# Nanobody mutations against a DUF1330 protein

The target is a DUF1330 domain-containing protein from Bacteroidota.

Target sequence: MAITLMVSIKVEDFAKWKAAFDAAASMREKMGIKILGIFQEVVDERSVSLISEYPSLEVAKAILASPEWEAAQQKAGVIGGFQVTYFNKVQ

Starting nanobody, numbered sequentially along the chain: QVQLAESGGGLVQPGGSLRLSCSASGGTVRLFAMGWYRQAPGKQRELVASILLVGDGETNYADSVKGRFTISRDNVEKRVYLEMNNLKPEDTAVYYCNAVAVYSDYWGQGTQVTVSS

Co-folded model of the target and the binder:
Amino acid sequence: MAITLMVSIKVEDFAKWKAAFDAAASMREKMGIKILGIFQEVVDERSVSLISEYPSLEVAKAILASPEWEAAQQKAGVIGGFQVTYFNKVQ
Amino acid sequence: QVQLAESGGGLVQPGGSLRLSCSASGGTVRLFAMGWYRQAPGKQRELVASILLVGDGETNYADSVKGRFTISRDNVEKRVYLEMNNLKPEDTAVYYCNAVAVYSDYWGQGTQVTVSS
Repeated sequence: MAITLMVSIKVEDFAKWKAAFDAAASMREKMGIKILGIFQEVVDERSVSLISEYPSLEVAKAILASPEWEAAQQKAGVIGGFQVTYFNKVQ
Repeated sequence: QVQLAESGGGLVQPGGSLRLSCSASGGTVRLFAMGWYRQAPGKQRELVASILLVGDGETNYADSVKGRFTISRDNVEKRVYLEMNNLKPEDTAVYYCNAVAVYSDYWGQGTQVTVSS
């Protein structure tokens, strides 16, 4: 059962982060991850939020807890602010 | 480290069938998807079919093989199959098994499929 989540982060540099994010697009597709939206905070362009759909809650938790995911965030310049909220789709 | 073992390739006449098999071993890495890509001489490697190993097992097929090829998985083992029916000369290629982990993937050595009279 697919799960929707929002991830909010702070990045060192948006252009660097976006380039790394875009470079991983084919791998995300292979993992069954769908990006529904990417947002910057109105004033602070380094505050980024993503809305995504993962194949299941268990998959999302496993990926986000993995050392590979953490290493990818560090390489992309994620420096803090990490928050994750999981949602059930009601409509 | 994931190791992929492929089998089932060969020489077949047009209209024939083959079944490819791929198993993944190296048990410490969680896999999220498996599938098959192919590469003909002088061409780029292209997706043939993929299946998620998680969730409902969503499949994806290249347009050129829809209705002729079927990918399936063994729910207990990390193994996938590709049933190839009504084979055509343009299906001739080296077929590679692919397994997907978190932000990384693994490739088999490839198995030759040749469709010729």

Every structure and binding outcome here comes from computation, not experiment.

## Trial 1: Arg30Tyr

The nanobody's Arg30, in CDR1, only grazes target Glu58 and Ala62. What happens with tyrosine there?

Prediction: Computed binding goes down, and no reliable pose emerges. Even without close contact, arginine's positive charge may suit the nearby acidic Glu58.

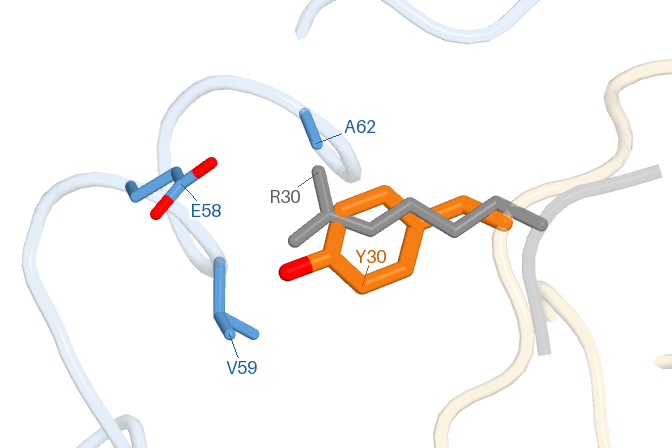
Arg30Tyr near Glu58, Val59 and Ala62, with the old side chain gray, the new one orange and target residues blue. In every panel, a dashed line is a polar contact in that particular model; only those that persist from model to model count as bonds in the text.

## Trial 2: Ala33Glu

Ala33, in CDR1, makes faint contact with target Lys30. How does glutamate compare?

Prediction: It is far inferior by the score, and the pose is uncertain. Opposite charges might attract, but shedding the water around a carboxylate may cost more than pairing returns here.

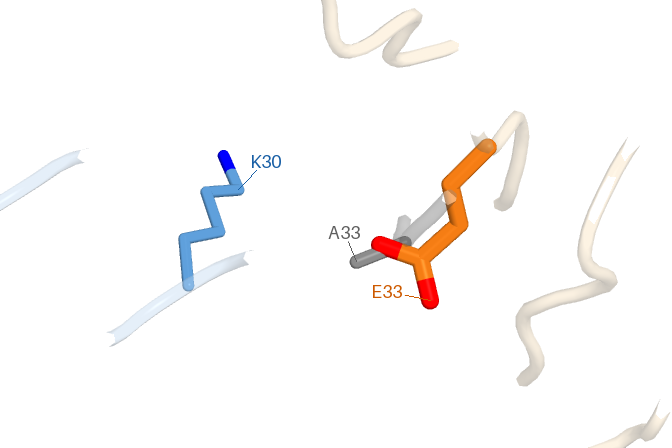
Ala33Glu beside target Lys30.

## Trial 3: Asp105Gly

Asp105, in CDR3, rests against target Met27 and forms a salt bridge with Lys30. What follows from removing its side chain?

Prediction: Predicted binding is greatly reduced, with no dependable placement of the nanobody. Glycine cannot form the salt bridge and may also loosen the loop.

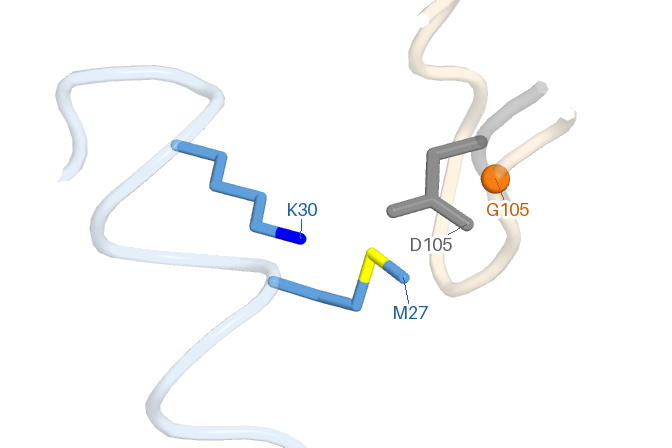
Asp105Gly with target Met27 and Lys30.

## Trial 4: Leu52Val

Leu52, in CDR2, lies against target Gly32 and Pro55. How does the shorter valine fare?

Prediction: Computed binding goes down sharply, and the complex has no trustworthy arrangement. Valine is also hydrophobic, but probably lacks the reach to cover this patch.

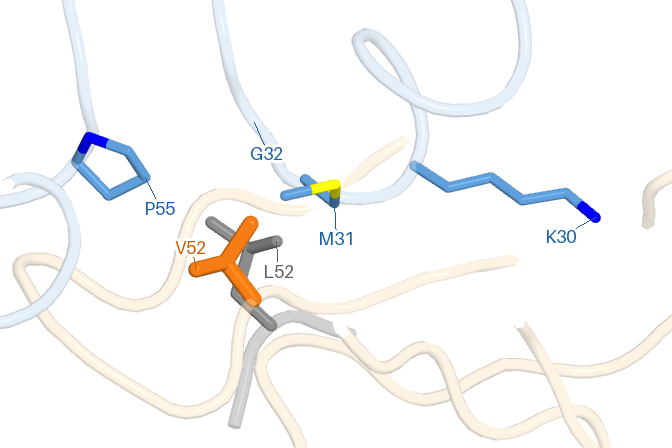
Leu52Val near target Lys30, Met31, Gly32 and Pro55.

## Trial 5: Ala33Tyr

CDR1's Ala33 scarcely reaches target Lys30. What does an aromatic side chain do here?

Prediction: The design is far superior by the score and becomes the best design so far. Tyr33 packs against Lys30, plausibly because a flat ring suits lysine's long carbon chain and positive tip.

Other contacts rearrange too. Binder Phe32 gains target Met31 and Ala62 but leaves Val59, and binder Val29 meets target Glu68. Binder Leu52 and Val54 lose target Gly32 and Pro55, respectively.

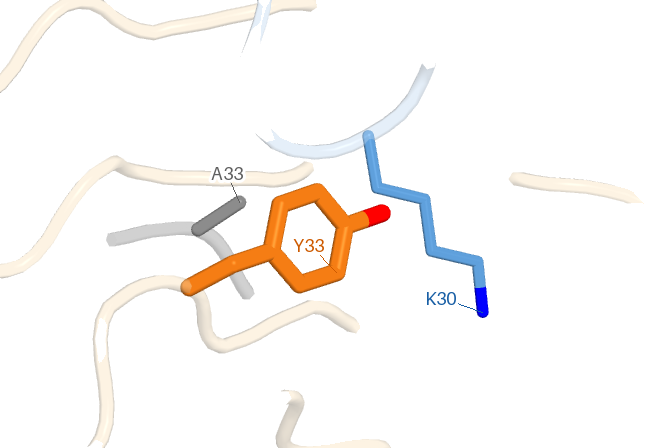
Ala33Tyr beside target Lys30.

## Trial 6: Tyr103Phe

With Tyr33 in place, CDR3's Tyr103 touches target Ala24, Met27, Trp69 and Ala72. What is the effect of removing its hydroxyl?

Prediction: Predicted binding is reduced. Phenylalanine keeps Ala24, Met27 and Ala72 but loses Trp69, suggesting that the hydroxyl extends or positions the ring usefully.

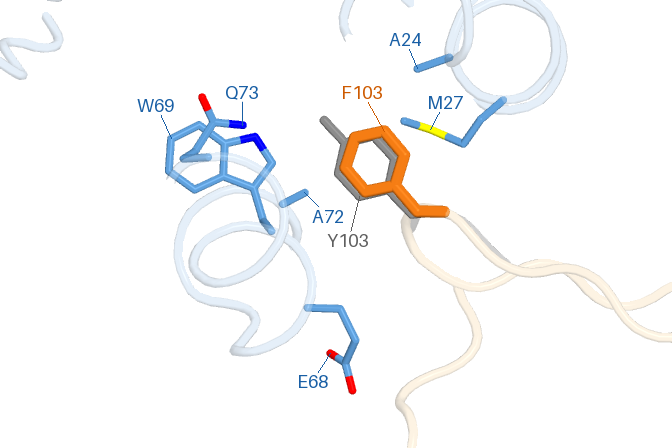
Tyr103Phe among target Ala24, Met27, Trp69 and Ala72.

## Trial 7: Phe32Ile

CDR1's Phe32 nestles against target Met31, Ala62 and Ile63. How does a branched aliphatic residue compare?

Prediction: Isoleucine is much inferior by the score. It keeps Ile63 and reaches Val59 but loses Met31 and Ala62, while binder Tyr33 moves from target Lys30 to Met31. The broad ring seems to fill this hydrophobic patch better and help position its neighbor.

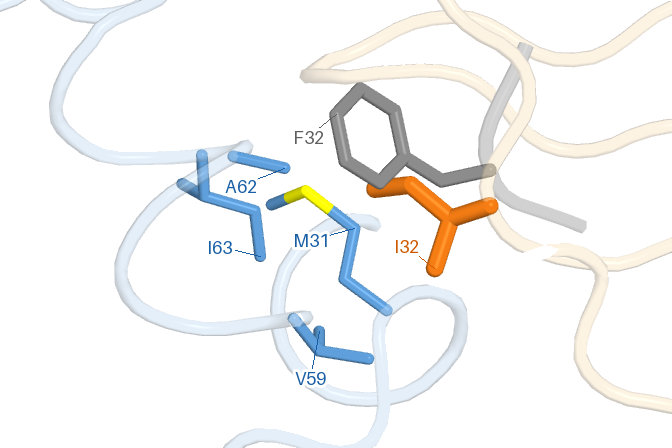
Phe32Ile among target Met31, Val59, Ala62 and Ile63.

## Trial 8: Tyr33Gln

The nanobody's Tyr33 leans on target Lys30. What happens with glutamine instead?

Prediction: Computed binding goes down steeply, leaving the pose unresolved. Glutamine could accept a hydrogen bond from lysine, but lacks the broad packing face that probably matters here.

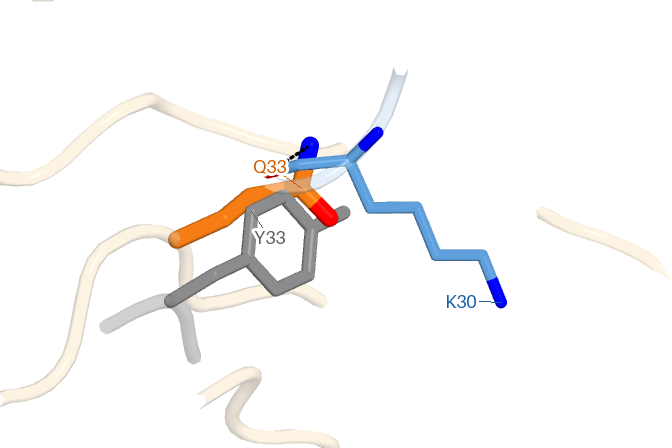
Tyr33Gln beside target Lys30.

## Trial 9: Ala101Tyr

Ala101, in CDR3, lightly brushes target Met27 and Met31. What does a large ring change?

Prediction: The variant is inferior by the score. Tyr101 finds no lasting target contact, and the pose shifts. Binder Arg30 gains a salt bridge with target Glu58, but binder Phe32 exchanges target Ala62 for Val59, and Leu52 exchanges target Met31 for Gly32. There may be too little room for the ring.

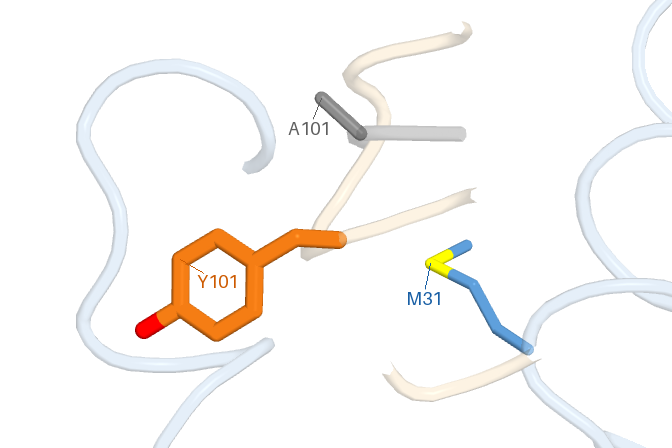
Ala101Tyr near target Met31.

## Trial 10: Val54Gly

CDR2's Val54 sits against target Glu58 and Val59. What happens without its side chain?

Prediction: Predicted binding is greatly improved, making this the best design so far, with Tyr33 retained. Gly54 only skims Val59, but binder Arg30 forms a salt bridge with target Glu58. Binder Phe32 regains target Val59 and Leu52 regains target Gly32, although binder Val29 leaves target Glu68. Less bulk, or a more flexible backbone, probably lets the surrounding residues settle closer.

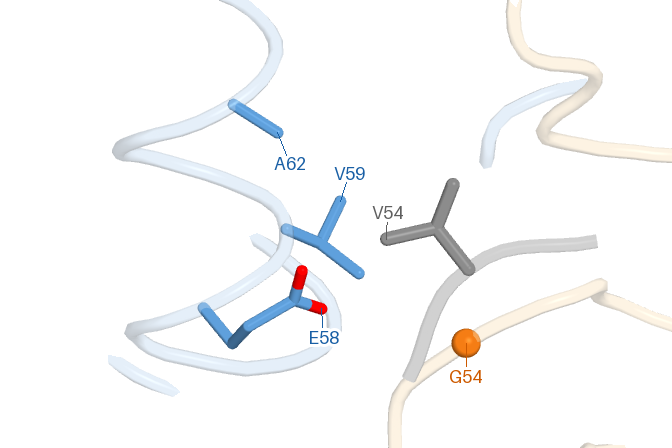
Val54Gly near target Glu58, Val59 and Ala62.

## Trial 11: Arg30Trp

In the design carrying Tyr33 and Gly54, binder Arg30 pairs with target Glu58. How does tryptophan fare?

Prediction: Computed binding goes down a long way, with no credible pose. Tryptophan cannot form the salt bridge. Together with the tyrosine trial, this suggests that charge serves the position better than aromatic bulk.

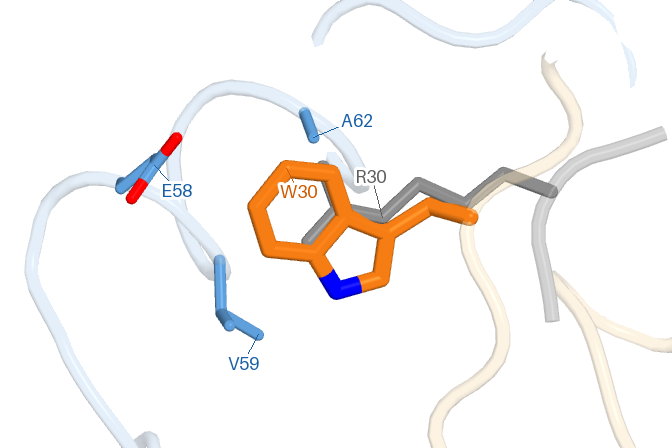
Arg30Trp near target Glu58, Val59 and Ala62.

## Trial 12: Phe32His

Binder Phe32 now covers target Met31, Val59, Ala62 and Ile63. What does a smaller, polar ring do?

Prediction: Histidine is far inferior by the score, and the docking is uncertain. Its ring nitrogens would probably lack hydrogen-bond partners among these nonpolar side chains.

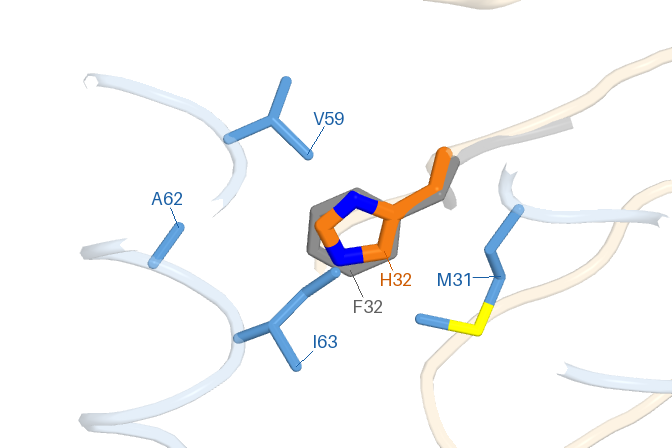
Phe32His among target Met31, Val59, Ala62 and Ile63.

## Trial 13: Tyr33Val

Binder Tyr33 lies along target Lys30. What about a compact hydrophobic residue?

Prediction: Predicted binding is sharply reduced. Val33 touches target Met31 instead, binder Leu52 loses target Met31 and Gly32, and binder Asn98 loses its hydrogen bond to Lys30. The ring may help hold the lysine where other residues can engage it.

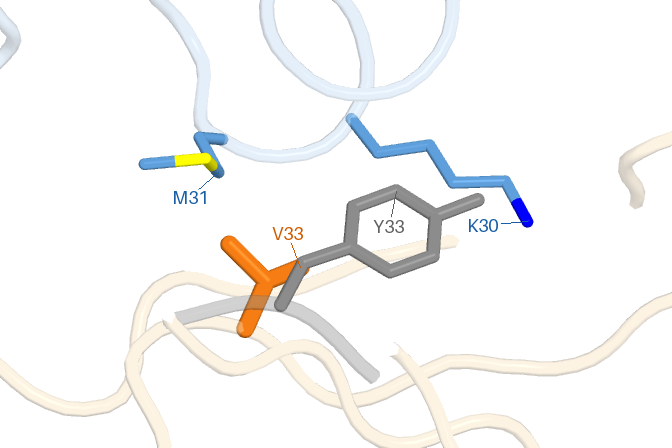
Tyr33Val near target Lys30 and Met31.

## Trial 14: Val102Asp

Val102, in CDR3, contacts target Ile63, Glu68 and Trp69. What follows from making it acidic?

Prediction: Computed binding goes down heavily, and no convincing pose is found. Aspartate would put a charge against hydrophobic Ile63 and Trp69, and may also be repelled by Glu68.

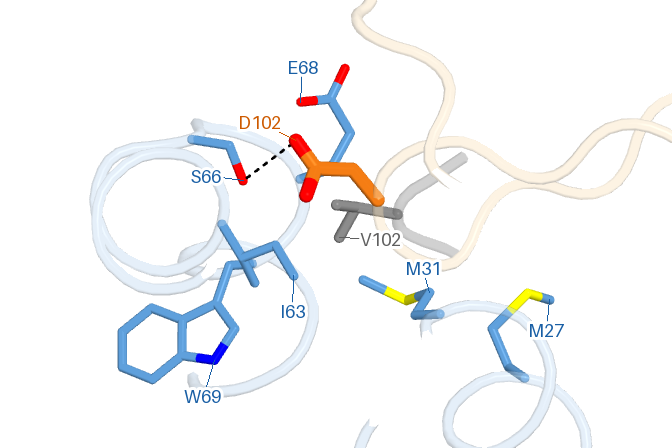
Val102Asp near target Ile63, Glu68 and Trp69.

## Trial 15: Tyr33Leu

Target Lys30 is the packing partner of binder Tyr33. How does leucine, longer than valine, compare with the ring?

Prediction: By the score, leucine is much inferior. It hardly meets Lys30. Binder Gly55 gains a backbone hydrogen bond to target Glu58, but binder Phe32 loses target Val59, and Leu52 loses target Met31 and Gly32. Hydrophobicity alone appears insufficient, since only the aromatic residue has packed against the lysine from this position.

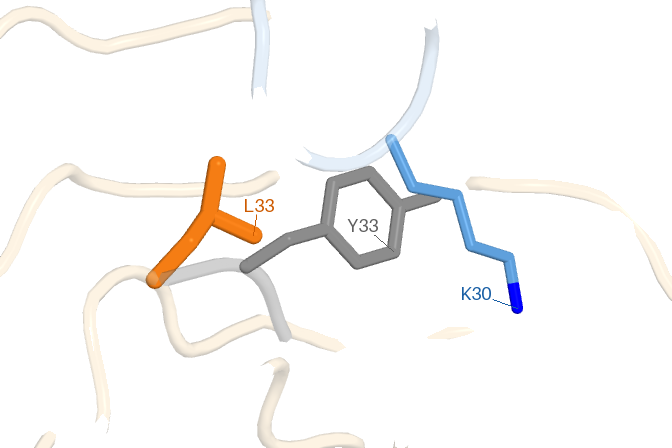
Tyr33Leu beside target Lys30.

## Trial 16: Phe32Tyr

The ring of binder Phe32 sits among target Met31, Val59, Ala62 and Ile63. What does adding a hydroxyl do?

Prediction: Predicted binding is severely reduced, and the nanobody cannot be placed with confidence. The hydroxyl may be crowded or buried without a partner. With isoleucine and histidine also behind, the patch seems to prefer a wholly nonpolar ring.

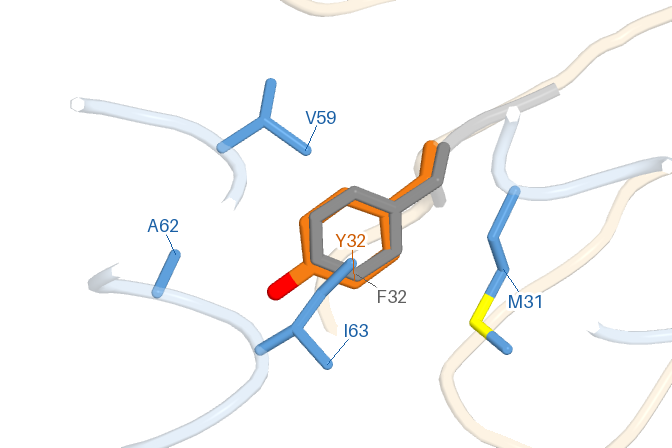
Phe32Tyr among target Met31, Val59, Ala62 and Ile63.

## Trial 17: Leu52His

Binder Leu52 presses against target Met31, Gly32 and Pro55. What happens with histidine?

Prediction: Computed binding goes down substantially. His52 hydrogen-bonds to the backbone of target Glu29 and Lys30, and binder Tyr37 gains a hydrogen bond to Lys30. However, binder Asp105 loses its salt bridge, Phe32 loses target Ala62, and Val100 loses target Met31. The new polar contacts apparently cannot repay those losses and leucine's own packing.

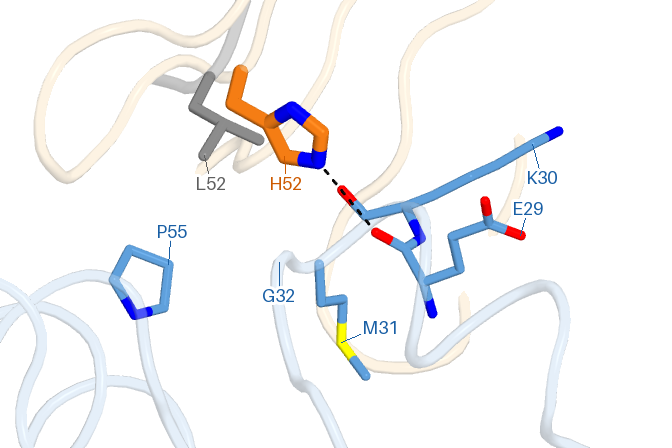
Leu52His near target Glu29, Lys30, Met31, Gly32 and Pro55.

## Trial 18: Tyr103Arg

Binder Tyr103 rests on target Met27, Trp69 and Ala72. How does arginine fare there?

Prediction: It is far inferior by the score, with no reliable pose. Arginine can stack on tryptophan, but a flexible, charged chain probably fits this largely nonpolar surface less well than tyrosine.

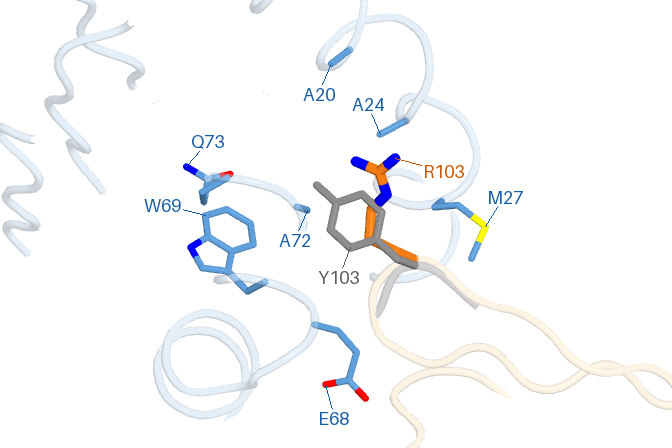
Tyr103Arg near target Met27, Trp69 and Ala72.

## Trial 19: Asn98Leu

Asn98, at the base of CDR3, hydrogen-bonds to target Lys30. What does the similarly sized leucine do?

Prediction: Predicted binding is greatly reduced, and the pose is in doubt. Leucine's side chain cannot accept a hydrogen bond, so the lysine's charged tip probably loses a partner.

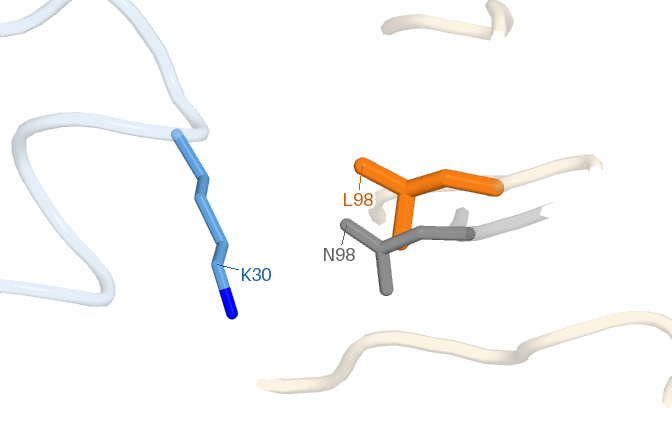
Asn98Leu beside target Lys30.

## The final design

The best design overall carries Ala33Tyr + Val54Gly. It is far superior to the starting nanobody by the score, and its interface is predicted with confidence.

Final sequence: QVQLAESGGGLVQPGGSLRLSCSASGGTVRLFYMGWYRQAPGKQRELVASILLGGDGETNYADSVKGRFTISRDNVEKRVYLEMNNLKPEDTAVYYCNAVAVYSDYWGQGTQVTVSS

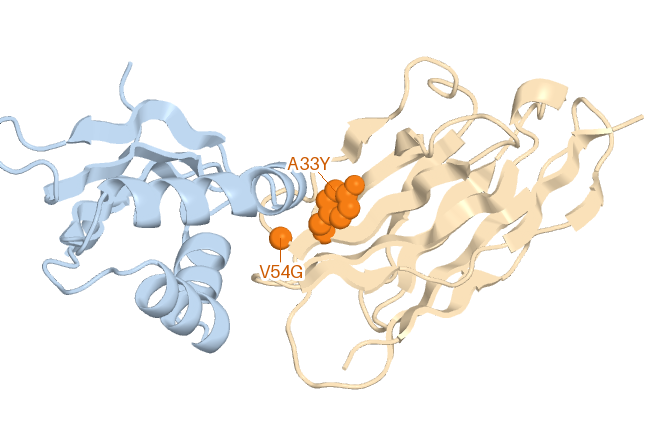
The final complex, with the target pale blue, the binder pale orange and the side chains that differ from the start as orange spheres.

## What does this target want from a binder?

The predictions favor surrounding target Lys30 with complementary partners: an aromatic ring at binder position 33, hydrophobic packing from Val100, a hydrogen bond from Asn98 and a salt bridge from Asp105. Across the interface, they favor a positive charge at binder position 30, where arginine pairs with target Glu58.

The nonpolar surfaces are best served, in these models, by specific shapes. Binder Phe32 covers target Met31, Val59, Ala62 and Ile63, while Leu52 reaches target Met31, Gly32 and Pro55. In CDR3, Val102 meets target Ile63, Glu68 and Trp69, and Tyr103, with its hydroxyl, lies on target Met27, Trp69 and Ala72. Small residues are favored at binder positions 54 and 101, glycine and alanine respectively.

The predictions argue against rings at binder positions 30 and 101, nonaromatic residues at 33, polar groups at 32 and 52, charges at 102 and 103, and removing the lysine's polar partners. Even conservative swaps, such as Leu52Val and Phe32Tyr, carry a large predicted cost.